Editing a nanobody against a lipocalin-like protein

Our target was a lipocalin-like domain-containing protein from Flavobacteriaceae, possibly just one domain of it. The site was a patch of strands with neighbouring loops and a bit of helix.

The target sequence: MMLIFWADGSFKNVLGSETWVESWQNGADGCATPVAPHDGSNPATFTYDNNVLTLNGLGAYIGLPKGTNTGELSNPADAPDFVTYNVSFIDNNTISVSIETGTGSGTFWQFKLERI

The starting nanobody: QVQLVESGGGLVQAGGSLRLSCAVSGRTSSLLAMGWFRQAPGKEREFVAGIALIGGKTYVADSAKGRFTISRDNAKNSVYLQMDSLKPEDTALYYCAANDVGGKINGKYFENAPYWGQGTQVTVSS

Folding the sequences together gives this model.
Amino acid sequence: MMLIFWADGSFKNVLGSETWVESWQNGADGCATPVAPHDGSNPATFTYDNNVLTLNGLGAYIGLPKGTNTGELSNPADAPDFVTYNVSFIDNNTISVSIETGTGSGTFWQFKLERI
Amino acid sequence: QVQLVESGGGLVQAGGSLRLSCAVSGRTSSLLAMGWFRQAPGKEREFVAGIALIGGKTYVADSAKGRFTISRDNAKNSVYLQMDSLKPEDTALYYCAANDVGGKINGKYFENAPYWGQGTQVTVSS
């Protein structure tokens, strides 16, 4: 998975011809063609402030499409308008982003992102 | 430390208009969305309208669609609810809410929102 953050605030999740797709998206788990809205087809933007990375746009995500701030998705129609991640800087080329899936759930996803 | 203060409520005749304001103060830079709710005596709190603070996309509940408009001024984290063609059924205490995490902007999104105002009363007489 490759993510592009442009200086004008545009964001894109560059998905290949296949990605990990789960039963809540397509009826079965497996590598398959990306499923809307998490297929990179919608325009997206980002903002960053005070260690919070916000993705704005239907289907924008980092790492795992079901991992949203209000809980894990069970239906593509519930895709959020925003997703927020907490950012930690590891070094000049590497960050960690994390998200609690559901306020107060104690369940987190964490992804390491490296600049290429 | 975000504070929300509603204003603009009052008594109005059916068919009239009111404009509610929600002033936001404190640490406002983290806010992503704001919304309006209402609650009549003996009824559950009802989502009325919401607005994304990034991009300005708006959402209006079916009961208010075509009559109510949510907006913000360009200067900021201050939102308005323009209420036109008011009906006695619109009589309620109107609250604003603000959220600082991601989600889909609807009534459920704001249920766990950390910031709520005290409310402003709207009374529509027939």
């Amino acid at each position: 998975m490759m993510l592009i953050f442009w200086a004008d605030g545009s964001f894109k999740n560059v998905l290949g011809s296949e990605t990990w797709v789960e039963s809540w998206q397509n009826g079965a788990d497996g590598c398959a063609t990306p499923v809307a809205p998490h297929d990179g087809s919608n325009p997206a933007t980002f903002t960053y402030d005070n260690n919070v990375l916000t993705l704005n746009g239907l289907g924008a995500y980092i790492g795992l499409p079901k991992g949203t701030n209000t809980g894990e998705l069970s239906n593509p129609a519930d895709a959020p308008d925003f997703v927020t991640y907490n950012v930690s800087f590891i070094d000049n080329n590497t960050i960690s982003v994390s998200i609690e899936t559901g306020t107060g759930s104690g369940t987190f996803w964490q992804f390491k992102l490296e600049r290429i | 430390q975000v504070q929300l203060v509603e204003s603009g409520g009052g008594l109005v005749q059916a068919g009239g208009s009111l404009r509610l304001s929600c002033a936001v103060s404190g640490r406002t830079s983290s806010l992503l969305a704001m919304g309006w709710f209402r609650q009549a005596p003996g009824k559950e709190r009802e989502f009325v309208a919401g607005i994304a603070l990034i991009g300005g996309k708006t959402y209006v509940a079916d009961s208010a669609k075509g009559r109510f408009t949510i907006s913000r001024d360009n200067a900021k984290n201050s939102v308005y609810l323009q209420m036109d063609s008011l009906k006695p059924e619109d009589t309620a205490l109107y609250y604003c809410a603000a959220n600082d995490v991601g989600g889909k902007i609807n009534g459920k999104y704001f249920e766990n929102a950390p910031y709520w105002g005290q409310g402003t009363q709207v009374t529509v007489s027939s």

Numbering ran sequentially along each chain, not by an antibody scheme. All structures and outcomes here were computed predictions about the interface, not measurements.

At the start, the binder's Leu32, Ala52, Ile54 and Ile105 gathered around target Phe82, while its third binding loop, CDR3, made backbone hydrogen bonds alongside. Each round edited the best design so far, which I'll call the template.

In round one, the Tyr59→His and Gly103→Ser variant was a drop, predicted to bind far worse. Tyr59 in CDR2 had hydrogen-bonded to target Asp81, and Gly103 in CDR3 had paired backbone to backbone with target Asp81 and Phe82. The variant had no reliable pose.

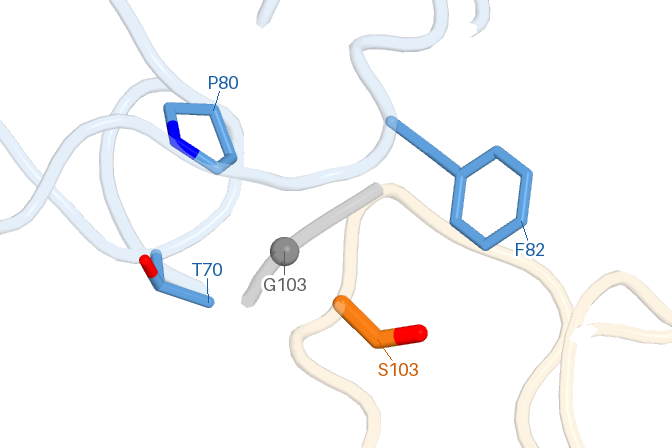
Gly103→Ser overlaid on the template pose, with the old residue gray, the new orange, and target Thr70, Pro80 and Phe82 blue. Dashes in these pictures mark polar contacts in a single prediction; only those that persist from model to model count as bonds in the text.

With Ile54→Val and Gly103→Leu, the binder's predicted hold loosened sharply. Ile54 in CDR2 had rested against target Asn56 and Phe82. Valine shortened it while leucine added bulk at the backbone pairing, but the modelled complex was too uncertain to show either effect.

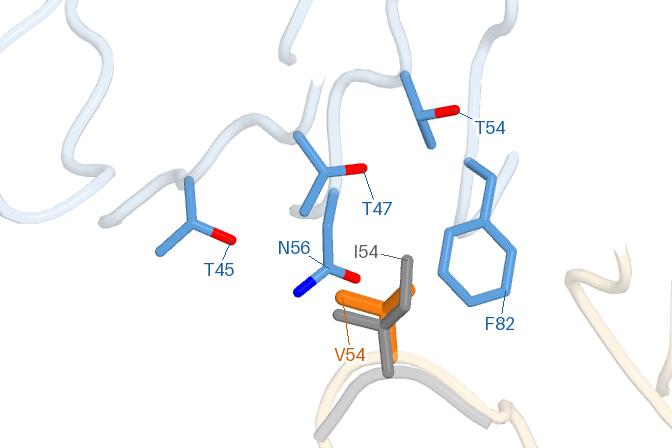
Ile54→Val overlaid near target Asn56 and Phe82.

Once Ser29→Thr and Ile54→Lys were in the sequence, computed affinity was about unchanged, and the template stayed. Threonine kept a hydroxyl and the CDR1 hydrogen bond to target Asp49. Lysine only grazed target Thr45, Phe46, Thr47 and Asn56, suggesting that Ile54's packing was negotiable.

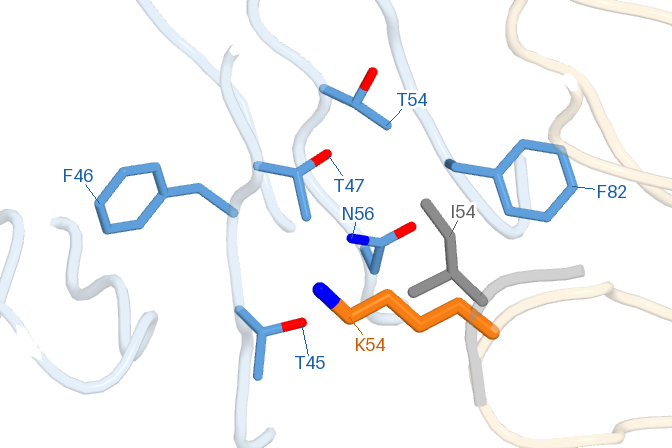
Ile54→Lys with target Thr45, Phe46, Thr47 and Asn56.

Given Val101→Thr and Gly103→Arg in CDR3, the variant was expected to fall far short of the template. Val101 had only brushed target Asn69 and Thr84, so replacing the backbone-paired glycine seemed the likelier cause, although no dependable pose emerged.

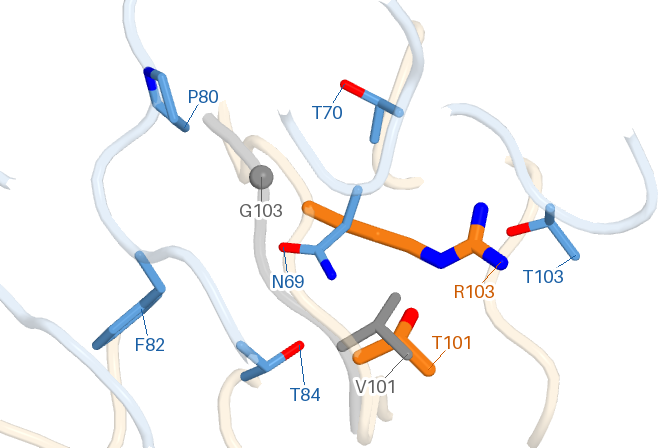
Gly103→Arg and Val101→Thr overlaid near target Asn69, Phe82 and Thr84.

Where Gly102→Arg and Tyr109→Leu were made, predicted affinity slipped a long way. Gly102's backbone had hydrogen-bonded to target Asn69 and Thr84, while Tyr109, further along CDR3, skimmed target Thr70. The binder could no longer be placed confidently, perhaps because arginine crowded those bonds.

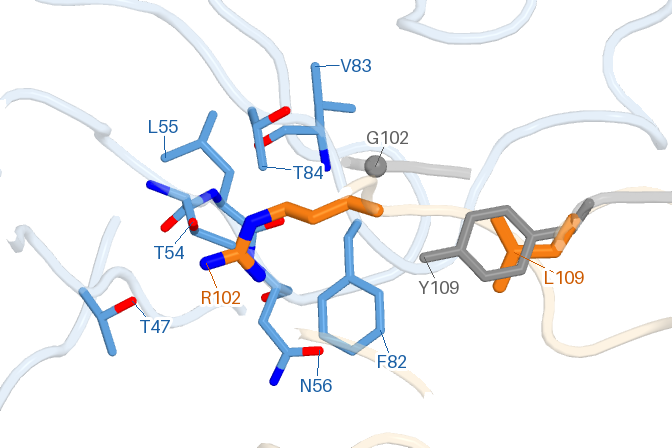
Gly102→Arg and Tyr109→Leu overlaid near target Phe82, Val83 and Thr84.

Round six's Gly102→Lys and Ile105→Gly variant was a drop, with far weaker modelled binding and no settled pose. It put a long side chain on a hydrogen-bonded stretch of backbone and removed a hydrophobic one from target Phe82. Either could have hurt.

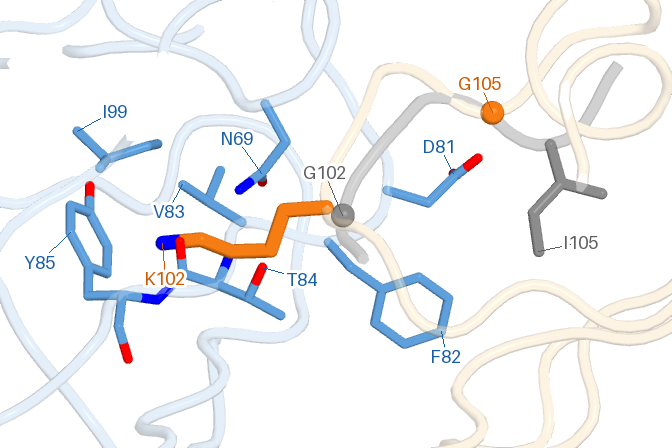
Gly102→Lys and Ile105→Gly overlaid near target Asn69, Phe82 and Thr84.

With Asp100→Gly and Ile105→Leu in CDR3, the predicted hold tightened, and this became the template. Asp100 had made no steady contact, whereas glycine lightly touched target Thr84. Leu105 kept the backbone bond to target Asp81 and the packing on Phe82, and now leaned on Asp81 too, although binder Ile54 lost its packing on target Asn56. Leucine's different branching may have fitted better, or shedding a negative charge may have suited this acidic site.

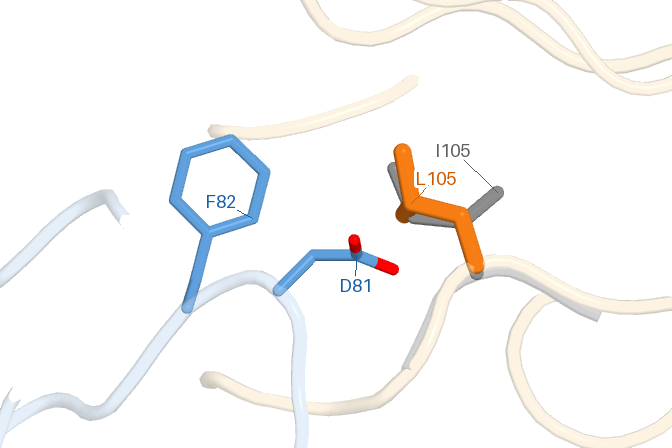
Ile105→Leu with target Asp81 and Phe82.

Once Gly102→Tyr and Gly103→Leu were in, computed affinity was far lower, and the pose was unresolved. These glycines had held the loop's backbone against target Asn69, Asp81, Phe82 and Thr84, probably too closely to admit two large side chains.

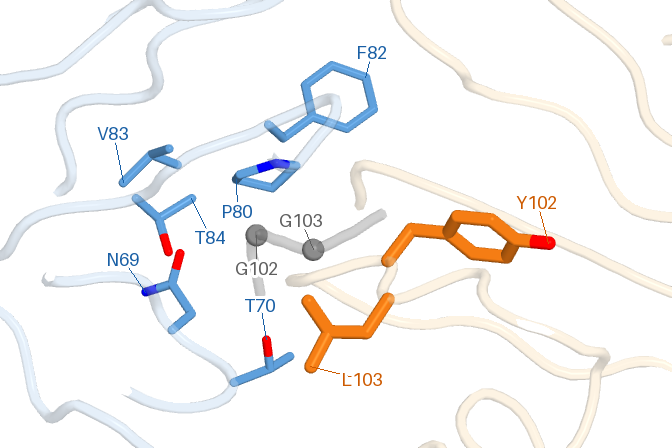
Gly102→Tyr and Gly103→Leu overlaid near target Asn69, Phe82 and Thr84.

Given Gly100→Phe and Lys104→Trp, the variant was expected to bind far less well than the template. Lys104 had hydrogen-bonded to the backbone of target Ala77, in the helix, and Gly100 had sat near target Thr84. Tryptophan lacked lysine's flexible reach, but without a trustworthy pose, neither ring could be singled out.

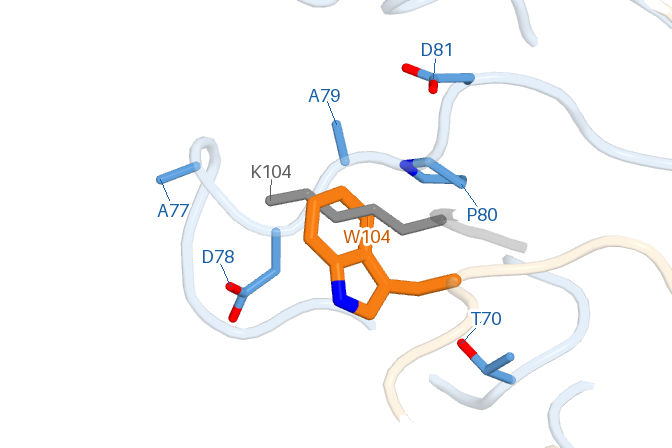
Lys104→Trp with target Ala77 and Asp78.

Where Gly102→Ser and Gly103→Met were made, predicted affinity fell steeply, leaving no convincing pose. Even a small side chain paired with a flexible one apparently could not preserve the glycines' backbone bonds.

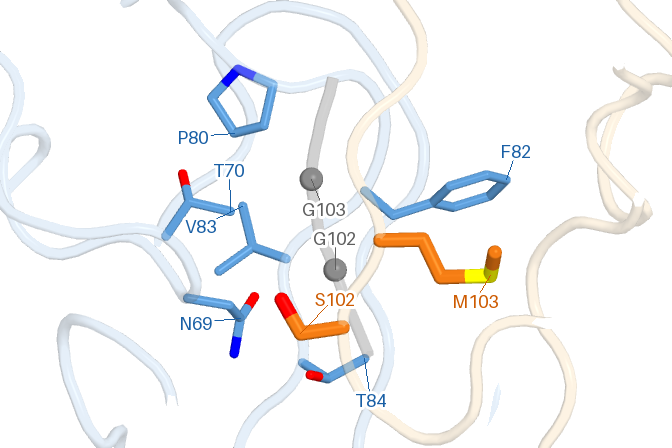
Gly103→Met and Gly102→Ser overlaid near target Asn69, Phe82 and Thr84.

In round eleven, the Leu32→Phe and Gly100→Leu variant was a drop, predicted to bind worse. In CDR1, phenylalanine kept leucine's contacts with target Thr54 and Phe82 and added Thr84, which binder Leu100 only brushed. But binder Ile54 lost its packing on target Phe82, as did Leu105 on target Asp81, so the extra bulk may have displaced its neighbours.

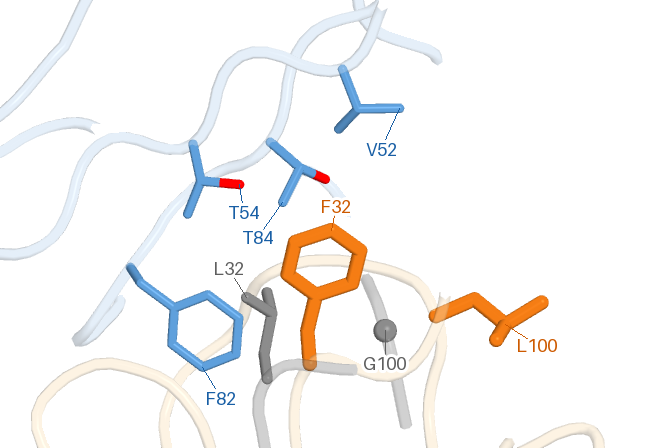
Leu32→Phe and Gly100→Leu with target Thr54, Phe82 and Thr84.

With Gly102→Gln and Gly103→Tyr, the modelled hold loosened greatly, and the binder's placement was uncertain. Both side chains could form hydrogen bonds, yet that seemed no substitute for the ones the glycine backbone had made.

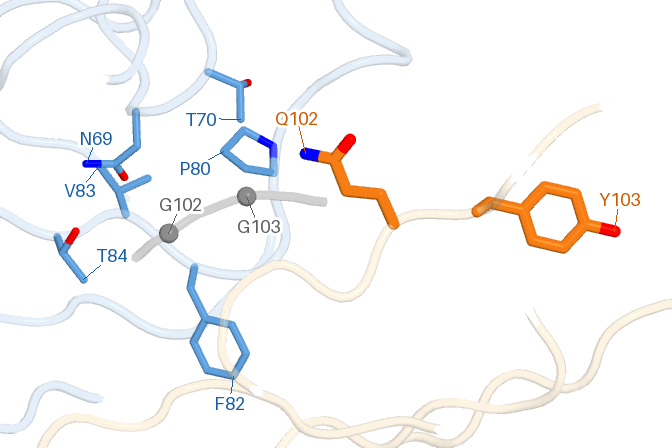
Gly103→Tyr and Gly102→Gln overlaid near target Asn69, Phe82 and Thr84.

Once Ser29→Phe and Gly102→Leu were in, predicted affinity was much lower. Phenylalanine removed the hydroxyl that had bonded to target Asp49, and leucine may have obstructed the approach to target Asn69 and Thr84. No new contacts could be read with confidence.

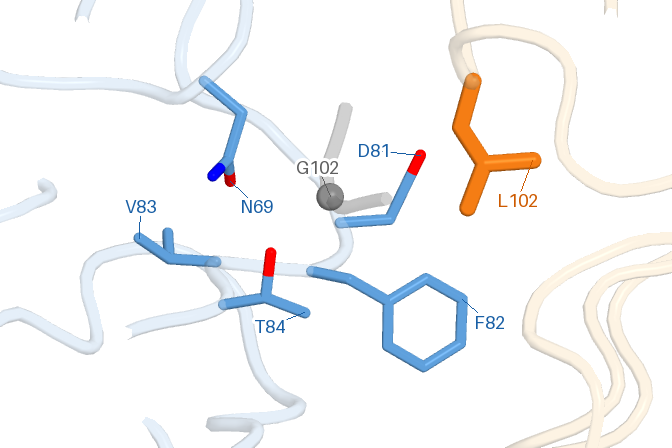
Gly102→Leu overlaid near target Asn69 and Thr84.

Given Leu32→Asp and Lys104→Leu, the variant was expected to fall far short of the template, and it had no reliable pose. Aspartate put a charge where leucine had covered target Thr54 and Phe82, while Leu104's side chain could offer target Ala77 no hydrogen bond. Both were plausible costs.

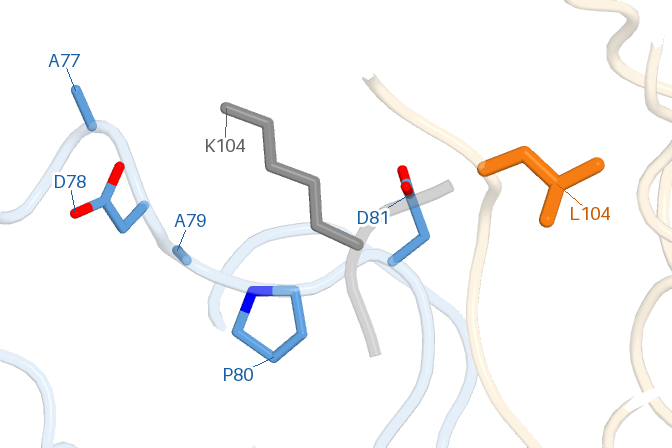
Lys104→Leu overlaid near target Ala77 and Asp78.

Where Arg27→Gln and Lys57→Tyr were made, computed affinity dropped sharply. Arg27 in CDR1 had scarcely reached target Asn50, but Lys57 in CDR2 had formed a salt bridge with target Asp81. Losing that charge pair was the likelier cause, though the new pose was unclear.

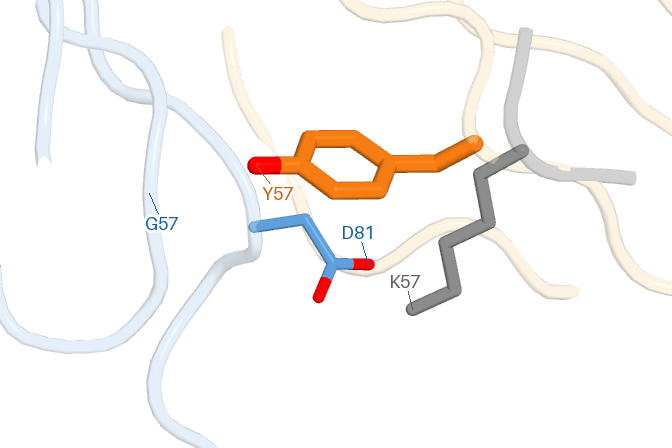
Lys57→Tyr with target Gly57 and Asp81.

Round sixteen's Ile54→Pro and Lys57→Ser variant was a drop, predicted to bind worse. Proline gave up target Phe82 for glancing contact with Thr47 and Asn56, and serine lost the salt bridge. Binder Leu32 and Ala33 gained packing on target Thr84 and Phe82 respectively, apparently too little to compensate.

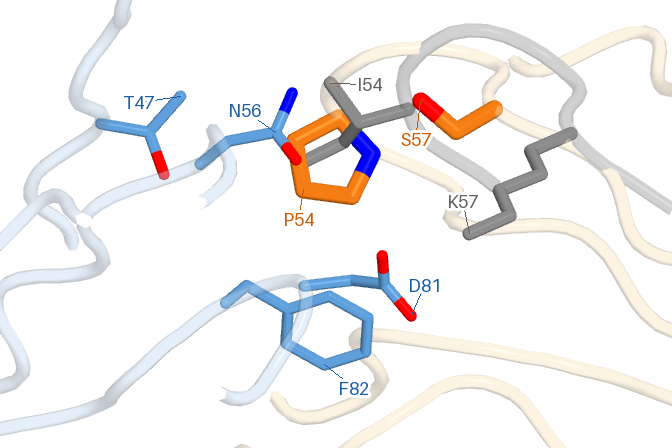
Ile54→Pro and Lys57→Ser with target Thr47, Asn56, Asp81 and Phe82.

With Ala52→Gly and Tyr109→Met, the predicted hold tightened, giving a new template. Trimming Ala52 in CDR2 left only a light touch on target Phe82, while Met109 packed against that ring, replacing a tyrosine that by then had no steady contact. Glycine may have made room for the flexible methionine, though neither edit was tried alone. Binder Ile54, Lys57 and Asn112 also gained packing on target Asn56, Asp81 and Thr103, respectively.

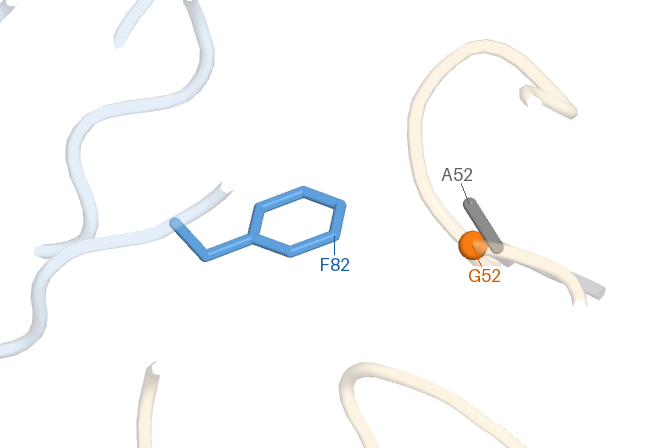
Ala52→Gly with target Phe82.

Once Lys108→Tyr and Met109→Leu were in CDR3, computed affinity was far lower. Position 108 lost its faint contact with target Thr70. Leu109 still met target Phe82, but binder Leu105 came off that ring, Gly102 lost its bond to target Thr84, and Asn112 left target Thr103. Branched leucine or the new tyrosine may have shifted the loop.

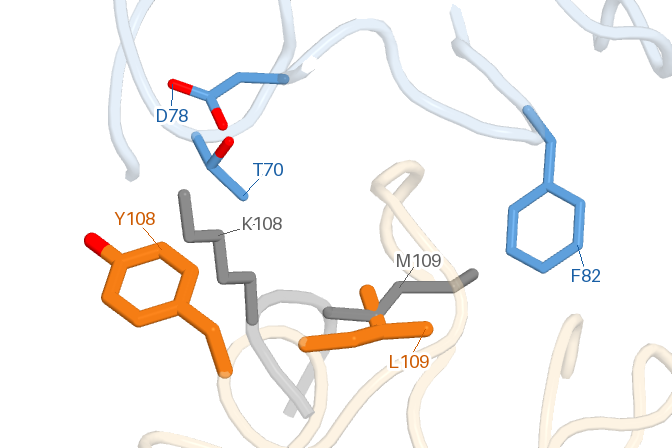
Met109→Leu and Lys108→Tyr with target Thr70, Asp78 and Phe82.

So the best design came from round seventeen, carrying Ala52→Gly, Asp100→Gly, Ile105→Leu and Tyr109→Met. It was predicted to bind far better than the start, with moderate confidence in its interface.

Its sequence: QVQLVESGGGLVQAGGSLRLSCAVSGRTSSLLAMGWFRQAPGKEREFVAGIGLIGGKTYVADSAKGRFTISRDNAKNSVYLQMDSLKPEDTALYYCAANGVGGKLNGKMFENAPYWGQGTQVTVSS

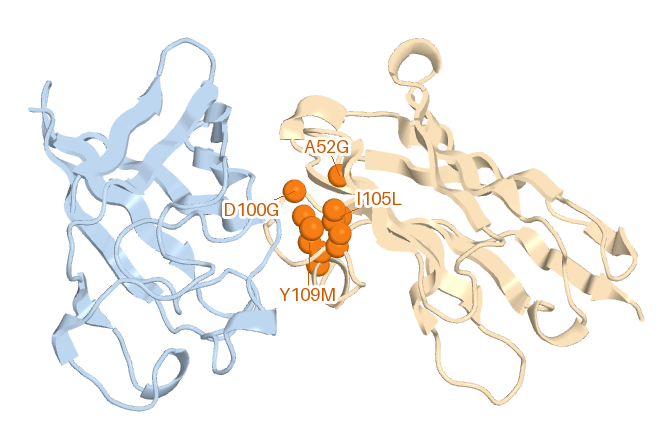
The final complex, with the target pale blue, the binder pale orange, and side chains changed from the start as orange spheres.

What, then, did this target want? The predictions favored glycine at binder positions 102 and 103, laying bare backbone against target Asn69, Asp81, Phe82 and Thr84. Every variant replacing either fared far worse, though each carried two edits. They favored aliphatic or flexible hydrophobic side chains around target Phe82, namely binder Leu32, Leu105 and Met109, accompanied by glycines at 52 and 100. And they favored binder Lys57 for the salt bridge to target Asp81, and Lys104 for the bond to target Ala77.

The things to avoid, on these predictions, were side chains at binder positions 102 and 103, loss of either lysine, charge or extra bulk at 32, large residues at 100, and Tyr108 paired with Leu109.